# Changes to a minibinder against phosphoribosyl-ATP pyrophosphatase

The target was phosphoribosyl-ATP pyrophosphatase from Alphaproteobacteria.

Target sequence: MSEKLTVLTRLFKTIEARSNDDPTKSYTASLLSEGKEKCISKLKEEALETVEAAEKDDVSQIIYESADLIYHLLVLLKKFDIDPEQVYEELEKREGKTGLRN

Starting binder sequence: SDLAPLTAEEKELLKGLMLRARERVLKKVSDPALRKEVLKHVELVLPNIDRSKNLMELMTGQIDVAAGNKEAGRLMREPFERAVAEVQRRRAQ

Folding the sequences together gives this model.
Amino acid sequence: MSEKLTVLTRLFKTIEARSNDDPTKSYTASLLSEGKEKCISKLKEEALETVEAAEKDDVSQIIYESADLIYHLLVLLKKFDIDPEQVYEELEKREGKTGLRN
Amino acid sequence: SDLAPLTAEEKELLKGLMLRARERVLKKVSDPALRKEVLKHVELVLPNIDRSKNLMELMTGQIDVAAGNKEAGRLMREPFERAVAEVQRRRAQ
């Protein structure tokens, strides 16, 4: 485990490392340099493409578009300086809840 | 082994393989817009090779490259996988 990070962890580290790169040499840098509105717009676009693939029952395209969706979600989190671990922790909080405080 | 550092020779091998694959793909693509996307995709591949410390970083960084040119990324996916596999094959000798 400690020798090999999950693909999501590695991907976010790459996004972080490239966030200050030359926008002409990194797509991540290009997105982040254009402001939060661009990050939001691209996330909406990928979500719609995933939905369209699902409406067509195209399993391979659902997988492909879901990967693009996850990538763009991670870029949005980076734009707002949110560590993805905070999202995973939120999901963990929801696991095993009895509903007493939710 | 995918975490072993990429040597300068391995980086040059990867670049050569990707440039040759670009040419093979371009011979099969007639749409001018898609040809431009393939060219731009490979222009992003080369700096990704240079800055990667190992194959794992290279493969993860390719996600960034493919996100910029989605259609070209699909066309270049198999050539990229074969280029990585060639380095792995030579390391196994």
């Amino acid at each position: 485990m400690s020798e090999k990070l999950t693909v999501l962890t590695r991907l976010f580290k790459t996004i972080e490392a490239r966030s200050n790169d030359d926008p002409t040499k990194s797509y991540t840098a290009s997105l982040l340099s254009e402001g939060k509105e661009k990050c939001i717009s691209k996330l909406k676009e990928e979500a719609l493409e995933t939905v369209e693939a699902a409406e067509k029952d195209d399993v391979s395209q659902i997988i492909y578009e879901s990967a693009d969706l996850i990538y763009h979600l991670l870029v949005l989190l980076k734009k707002f300086d949110i560590d993805p671990e905070q999202v995973y922790e939120e999901l963990e909080k929801r696991e095993g809840k009895t509903g007493l405080r939710n | 082994s995918d975490l072993a550092p990429l040597t300068a020779e391995e980086k040059e091998l990867l670049k050569g393989l990707m440039l040759r694959a670009r040419e093979r793909v371009l011979k099969k693509v007639s749409d001018p817009a898609l040809r431009k996307e393939v060219l731009k995709h490979v222009e992003l591949v080369l700096p990704n090779i240079d800055r990667s410390k190992n194959l794992m970083e290279l493969m993860t960084g390719q996600i960034d490259v493919a996100a910029g040119n989605k259609e070209a990324g699909r066309l270049m996916r198999e050539p990229f996988e074969r280029a990585v596999a060639e380095v792995q094959r030579r390391r196994a000798q």

All structures and outcomes here were computed by a model, and none was checked in the laboratory.

Trial 1. The starting binder, serving as the first template, received three changes: asparagine 48 to aspartate, methionine 56 to arginine and isoleucine 63 to alanine. Asn48 had hydrogen-bonded to target Arg18, while Met56 and Ile63 had packed against target Arg10 and Leu11, respectively. The combination was predicted to be highly damaging, with no reliable binding arrangement. Charge repulsion at Arg10 and lost packing at Leu11 were both possible causes.

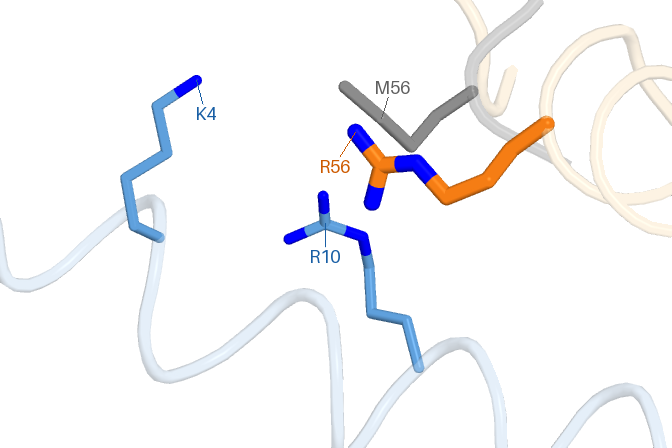
Methionine 56 to arginine near target Lys4 and Arg10, with the old side chain gray, the new one orange and target residues blue. Here and below, any dashes link polar atoms that lie close in one sampled model; a bond that most other predictions lack is treated as absent in the text.

Trial 2. In helix 4 of the binder, arginine 74 was changed to glutamate. The arginine had rested on target Tyr64 and formed a salt bridge with target Glu65. The change was predicted to impair binding, and the placement of the binder became uncertain. Glutamate was probably repelled by Glu65.

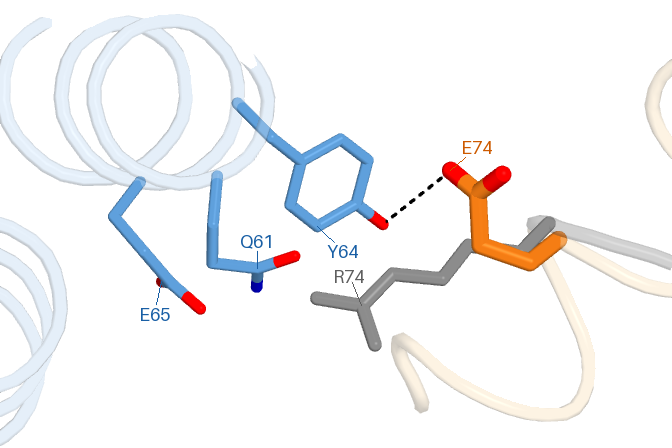
Arginine 74 to glutamate near target Gln61, Tyr64 and Glu65.

Trial 3. Isoleucine 63, which lay against target Leu11 from helix 3, was changed to leucine. This variant was predicted to bind more weakly and gave no dependable complex. The two side chains are isomers, so shape probably mattered here as well as hydrophobicity.

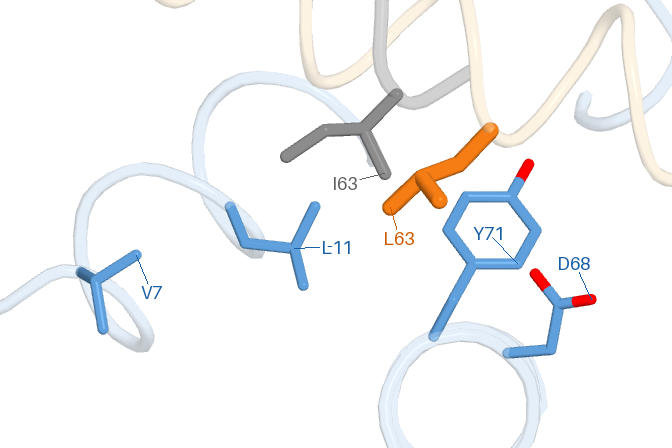
Isoleucine 63 to leucine near target Val7, Leu11 and Tyr71.

Trial 4. Also in helix 3, aspartate 64 was changed to alanine. It had formed a salt bridge with target Arg18 and hydrogen bonds with target Thr28 and Tyr71. Alanine was predicted to improve binding, and the variant became the template. Ala64 simply packed against Tyr71, and binder Arg74 lost its salt bridge. The contacts did not explain the gain, but stripping water from a charged group may have cost more than its bonds repaid.

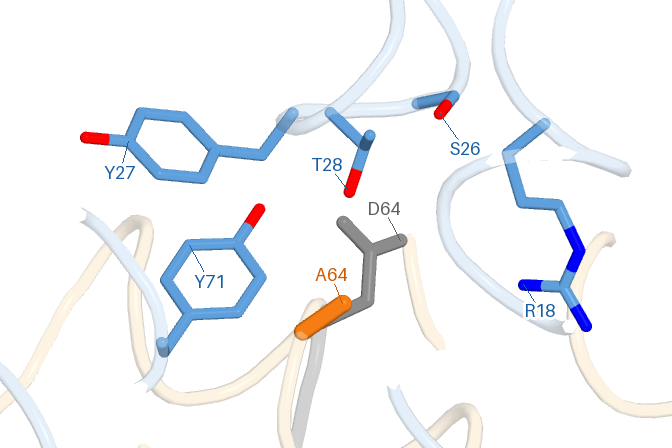
Aspartate 64 to alanine near target Arg18, Thr28 and Tyr71.

Trial 5. Lysine 11, in helix 1 and without lasting target contact, was changed to arginine. The predicted effect was neutral, and the template stood. Arginine kept the charge and likewise stayed clear of the target.

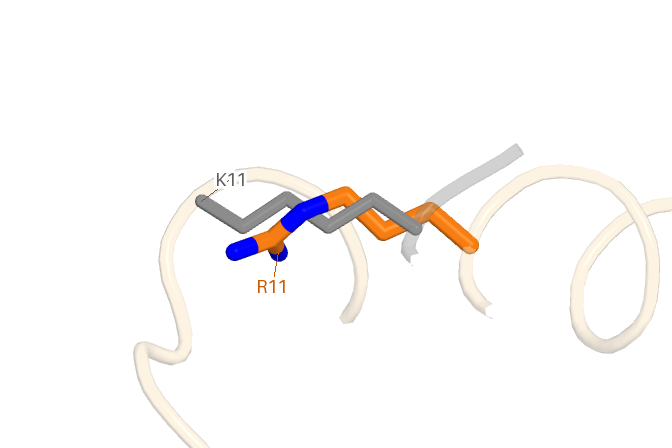
Lysine 11 to arginine, with no target residue near enough to draw.

Trial 6. Helix 3 received methionine 56 to glutamate and alanine 67 to tyrosine. Met56 had touched target Arg10, and Ala67 had nestled against target Tyr27 and Tyr71. Together they were predicted to diminish binding sharply, leaving no trustworthy complex. Although glutamate could in principle pair with Arg10, a large ring may not have fitted beside the two tyrosines.

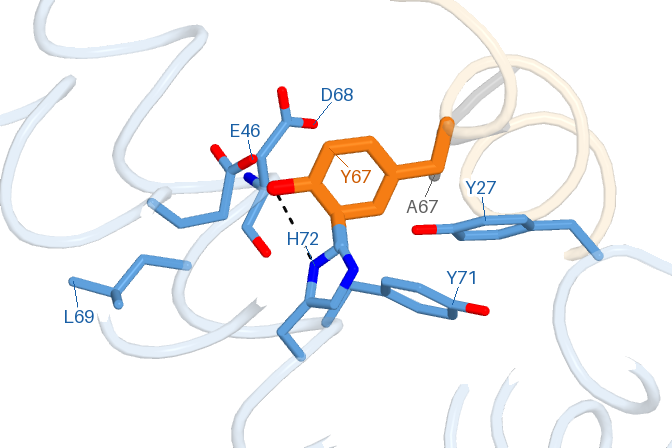
Alanine 67 to tyrosine near target Tyr27, Tyr71 and His72.

Trial 7. Threonine 60, packed between helix 3 and target Arg10 and Leu11, was changed to lysine. This was predicted to be strongly deleterious, and the model could not place the binder with confidence. A long, positive side chain probably crowded the site and repelled Arg10.

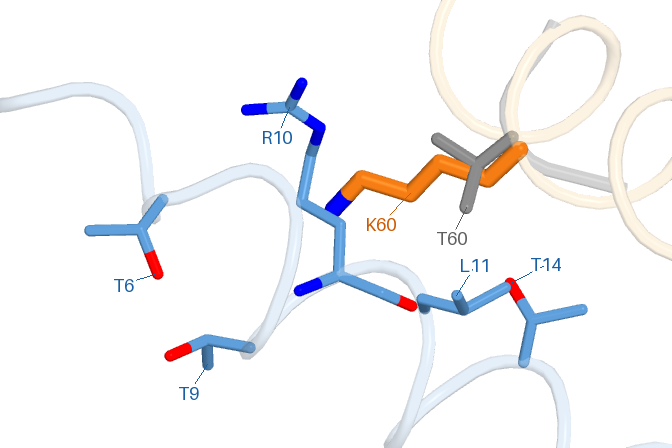
Threonine 60 to lysine, overlaid on the template's pose, near target Arg10, Leu11 and Thr14.

Trial 8. Serine 52 was changed to glycine, and glutamate 71 to lysine. Ser52, in a loop, had grazed target Arg18, while Glu71, in helix 4, had no persistent target contact. The pair was predicted to be beneficial and entered the template. Neither new residue held a contact, so the cause was unclear, though extra positive charge on helix 4 might have suited the acidic target surface it faced.

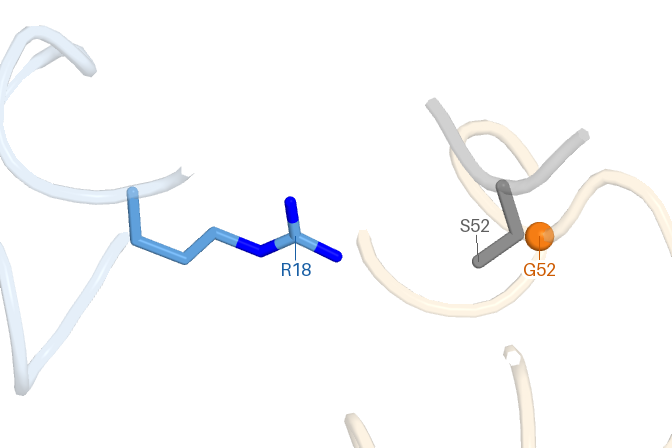
Serine 52 to glycine near target Arg18.

Trial 9. The changes were isoleucine 63 to phenylalanine, alanine 67 to glutamate and arginine 74 to threonine. Ile63 had contacted target Leu11, and Ala67 target Tyr27 and Tyr71. Arg74 had leaned on target Tyr64 and hydrogen-bonded to target Gln61. The variant was predicted to bind much more weakly, with no settled position. Added bulk and charge may have disrupted the packing of helix 3, though no change was isolated.

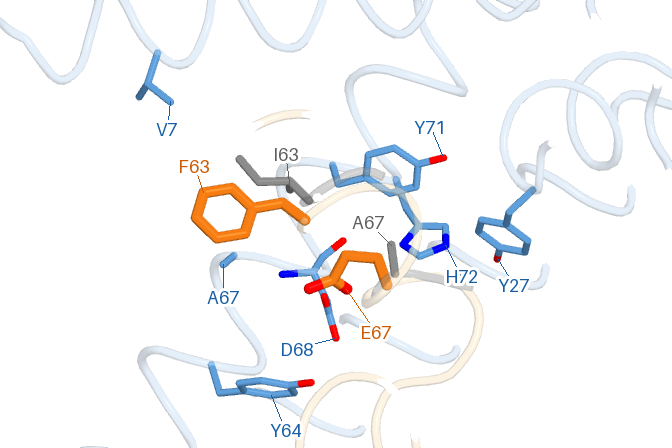
Alanine 67 to glutamate and isoleucine 63 to phenylalanine, overlaid on the template's pose, near target Val7, Tyr27 and Tyr71.

Trial 10. This trial combined methionine 56 to aspartate, alanine 67 to valine and glycine 68 to phenylalanine. Met56 had met target Arg10, Ala67 had met target Tyr27 and Tyr71, and Gly68 had brushed Tyr27. The set was predicted to impair binding severely, and no credible arrangement emerged. Enlarging two small neighbors may have held helix 3 away from the target.

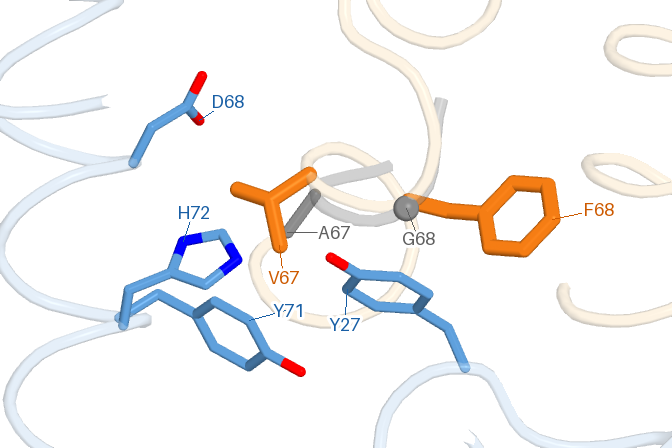
Alanine 67 to valine and glycine 68 to phenylalanine near target Tyr27, Tyr71 and His72.

Trial 11. Leucine 44, in helix 2 against target Lys25, was changed to tyrosine, and alanine 64, against target Tyr71, to isoleucine. The pair was predicted to be very damaging. Tyr44 spread across target Lys25, Ser26 and Tyr27, and Ile64 added target Leu11 and Thr14. However, binder Arg51 lost its packing on target Arg18 and its hydrogen bond to the Lys25 backbone. The larger residues may have made their contacts at the expense of the overall fit.

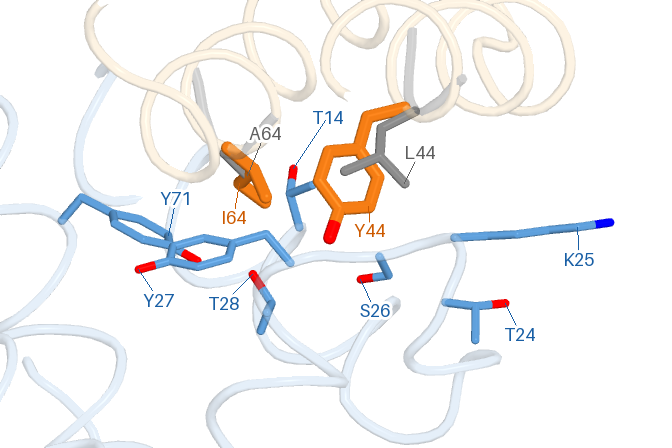
Alanine 64 to isoleucine and leucine 44 to tyrosine near target Thr14, Lys25, Tyr27 and Tyr71.

Trial 12. The binder received methionine 18 to isoleucine, threonine 60 to isoleucine and alanine 64 to glutamate. Met18, in helix 1, had no regular target contact. Thr60 had packed on target Arg10 and Leu11 and hydrogen-bonded to Arg10, and Ala64 had touched target Tyr71. These changes were predicted to diminish binding greatly, and the complex was poorly defined. Losing the threonine hydroxyl or restoring a charge at 64 could each have contributed.

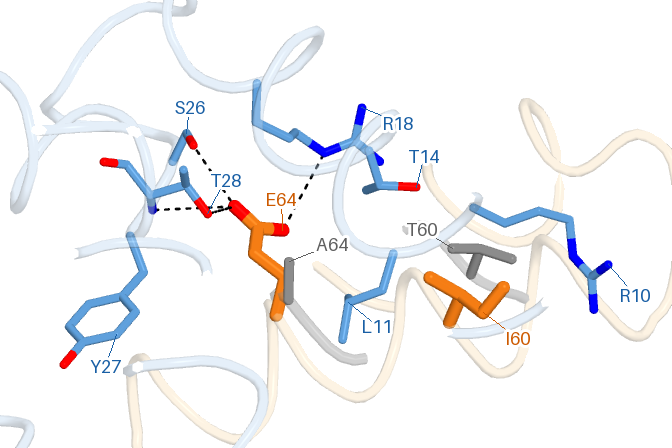
Alanine 64 to glutamate and threonine 60 to isoleucine near target Arg10, Leu11, Arg18 and Thr28.

Trial 13. The changes were leucine 44 to alanine, proline 47 to tyrosine and glycine 52 back to serine. In helix 2, Leu44 had packed on target Lys25 and Pro47 had just reached it, while Gly52 had no steady contact. The combination was predicted to boost binding greatly and became the template. Tyr47 packed against target Asp21 and Lys25 and hydrogen-bonded to Asp21, whereas Ala44 and Ser52 touched the target only lightly. Binder Arg51 moved its backbone hydrogen bond from target Lys25 to Ala17, and binder Lys70 lost one to target Tyr64. Tyrosine's grip on the target loop was a plausible cause, but was not tested alone.

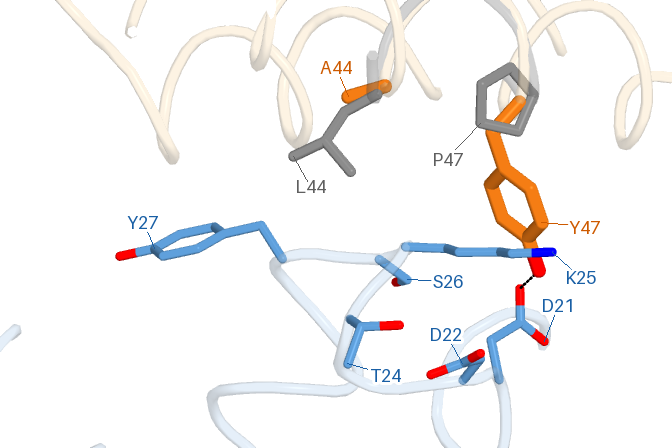
Proline 47 to tyrosine and leucine 44 to alanine near target Asp21 and Lys25.

Trial 14. Tyrosine 47, lying on target Asp21 and Lys25, was changed to histidine, and alanine 64, beside target Tyr71, to glutamate. The result was predicted to be highly deleterious. His47 kept only Lys25, and binder Arg51 lost its bond to target Ala17. Glu64 gained a salt bridge with target Arg18 and hydrogen bonds to target Ser26, Tyr27 and Thr28, and binder Gly61 also bonded to Arg18. These gains apparently failed to offset the lost Asp21 contact, the burial of a charge, or both.

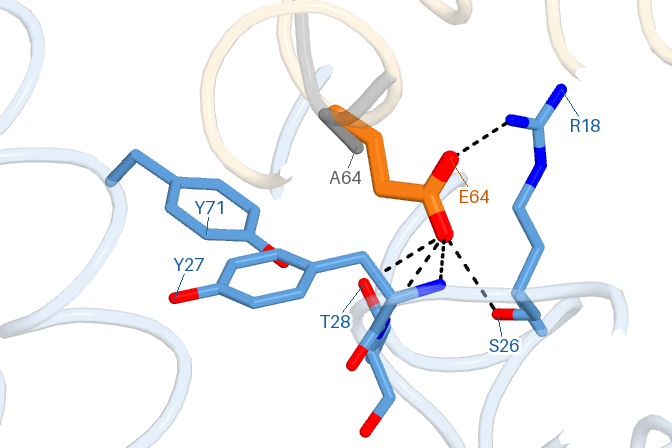
Alanine 64 to glutamate near target Arg18, Ser26, Tyr27 and Thr28.

Trial 15. Arginine 51, in helix 2, was changed to glutamate. It had formed a salt bridge with target Asp21, bonded to the backbone of target Ala17 and packed against target Arg18 despite their like charges. The reversal was predicted to impair binding. Glu51 still touched Arg18 but sat close to the negative Asp21, and binder Asn48 lost its hydrogen bond to Arg18. Pairing with Asp21 seemed to matter more than avoiding Arg18.

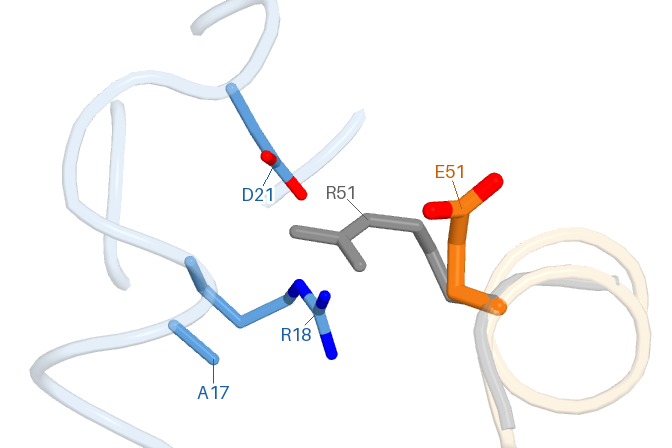
Arginine 51 to glutamate near target Ala17, Arg18 and Asp21.

Trial 16. Glutamate 57, in helix 3 and in faint contact with target Arg18, was changed to aspartate. This was predicted to be tolerated, without clear gain, and was not kept. Asp57 formed a salt bridge with Arg18, perhaps worth little in competition with water.

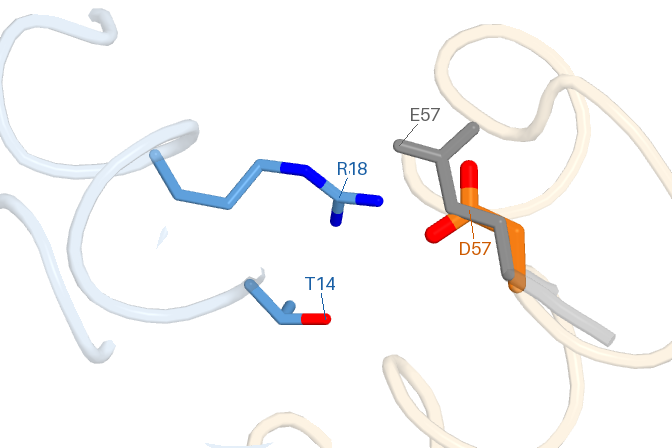
Glutamate 57 to aspartate near target Thr14 and Arg18.

Trial 17. Threonine 60, against target Arg10 and Leu11, was changed to valine, and alanine 67, against target Tyr27 and Tyr71, to tryptophan. The variant was predicted to bind far more weakly and could not be placed reliably. Valine resembles threonine in shape, making tryptophan's bulk the likelier cause, though the missing hydroxyl may also have mattered.

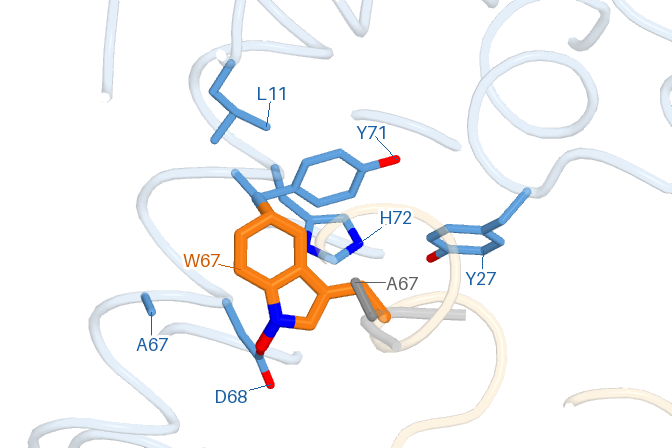
Alanine 67 to tryptophan near target Tyr27, Tyr71 and His72.

The best design was the template from trial 13, predicted to bind much more tightly than the starting binder, with a confidently modelled interface. It carried leucine 44 to alanine, proline 47 to tyrosine, aspartate 64 to alanine and glutamate 71 to lysine.

Final binder sequence: SDLAPLTAEEKELLKGLMLRARERVLKKVSDPALRKEVLKHVEAVLYNIDRSKNLMELMTGQIAVAAGNKKAGRLMREPFERAVAEVQRRRAQ

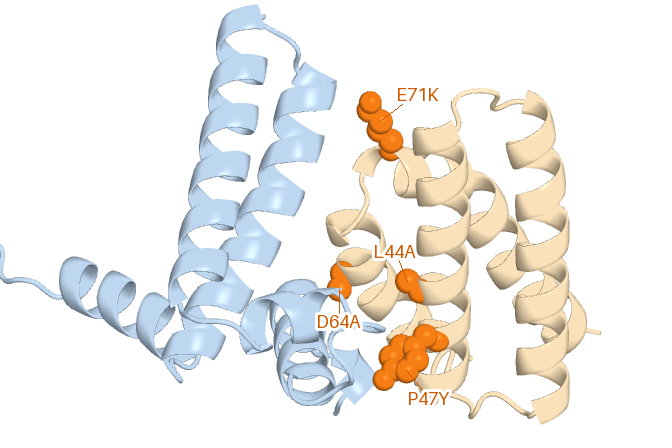
The final complex, with the target pale blue, the binder pale orange and side chains that differ from the start as orange spheres.

Overall, the predictions favored a compact, uncharged face on binder helix 3: Met56, Thr60 and Ile63 against target Arg10 and Leu11, and Ala64 and Ala67 against target Tyr71, with Ala67 also meeting Tyr27. On helix 2 they favored Tyr47 and a positive Arg51 at target Asp21, with Asn48 bonding to target Arg18. On helix 4, binder Lys70 paired with target Glu46, Glu49, Glu65 and Asp68, although it was never varied.

The predictions disfavored glutamate at binder positions 51 and 74, lysine at 60, leucine at 63 and aspartate at 64. Larger residues at 64 and 67 also fared badly, though always alongside other changes. Close fit and compatible charge appeared to matter more than added contacts.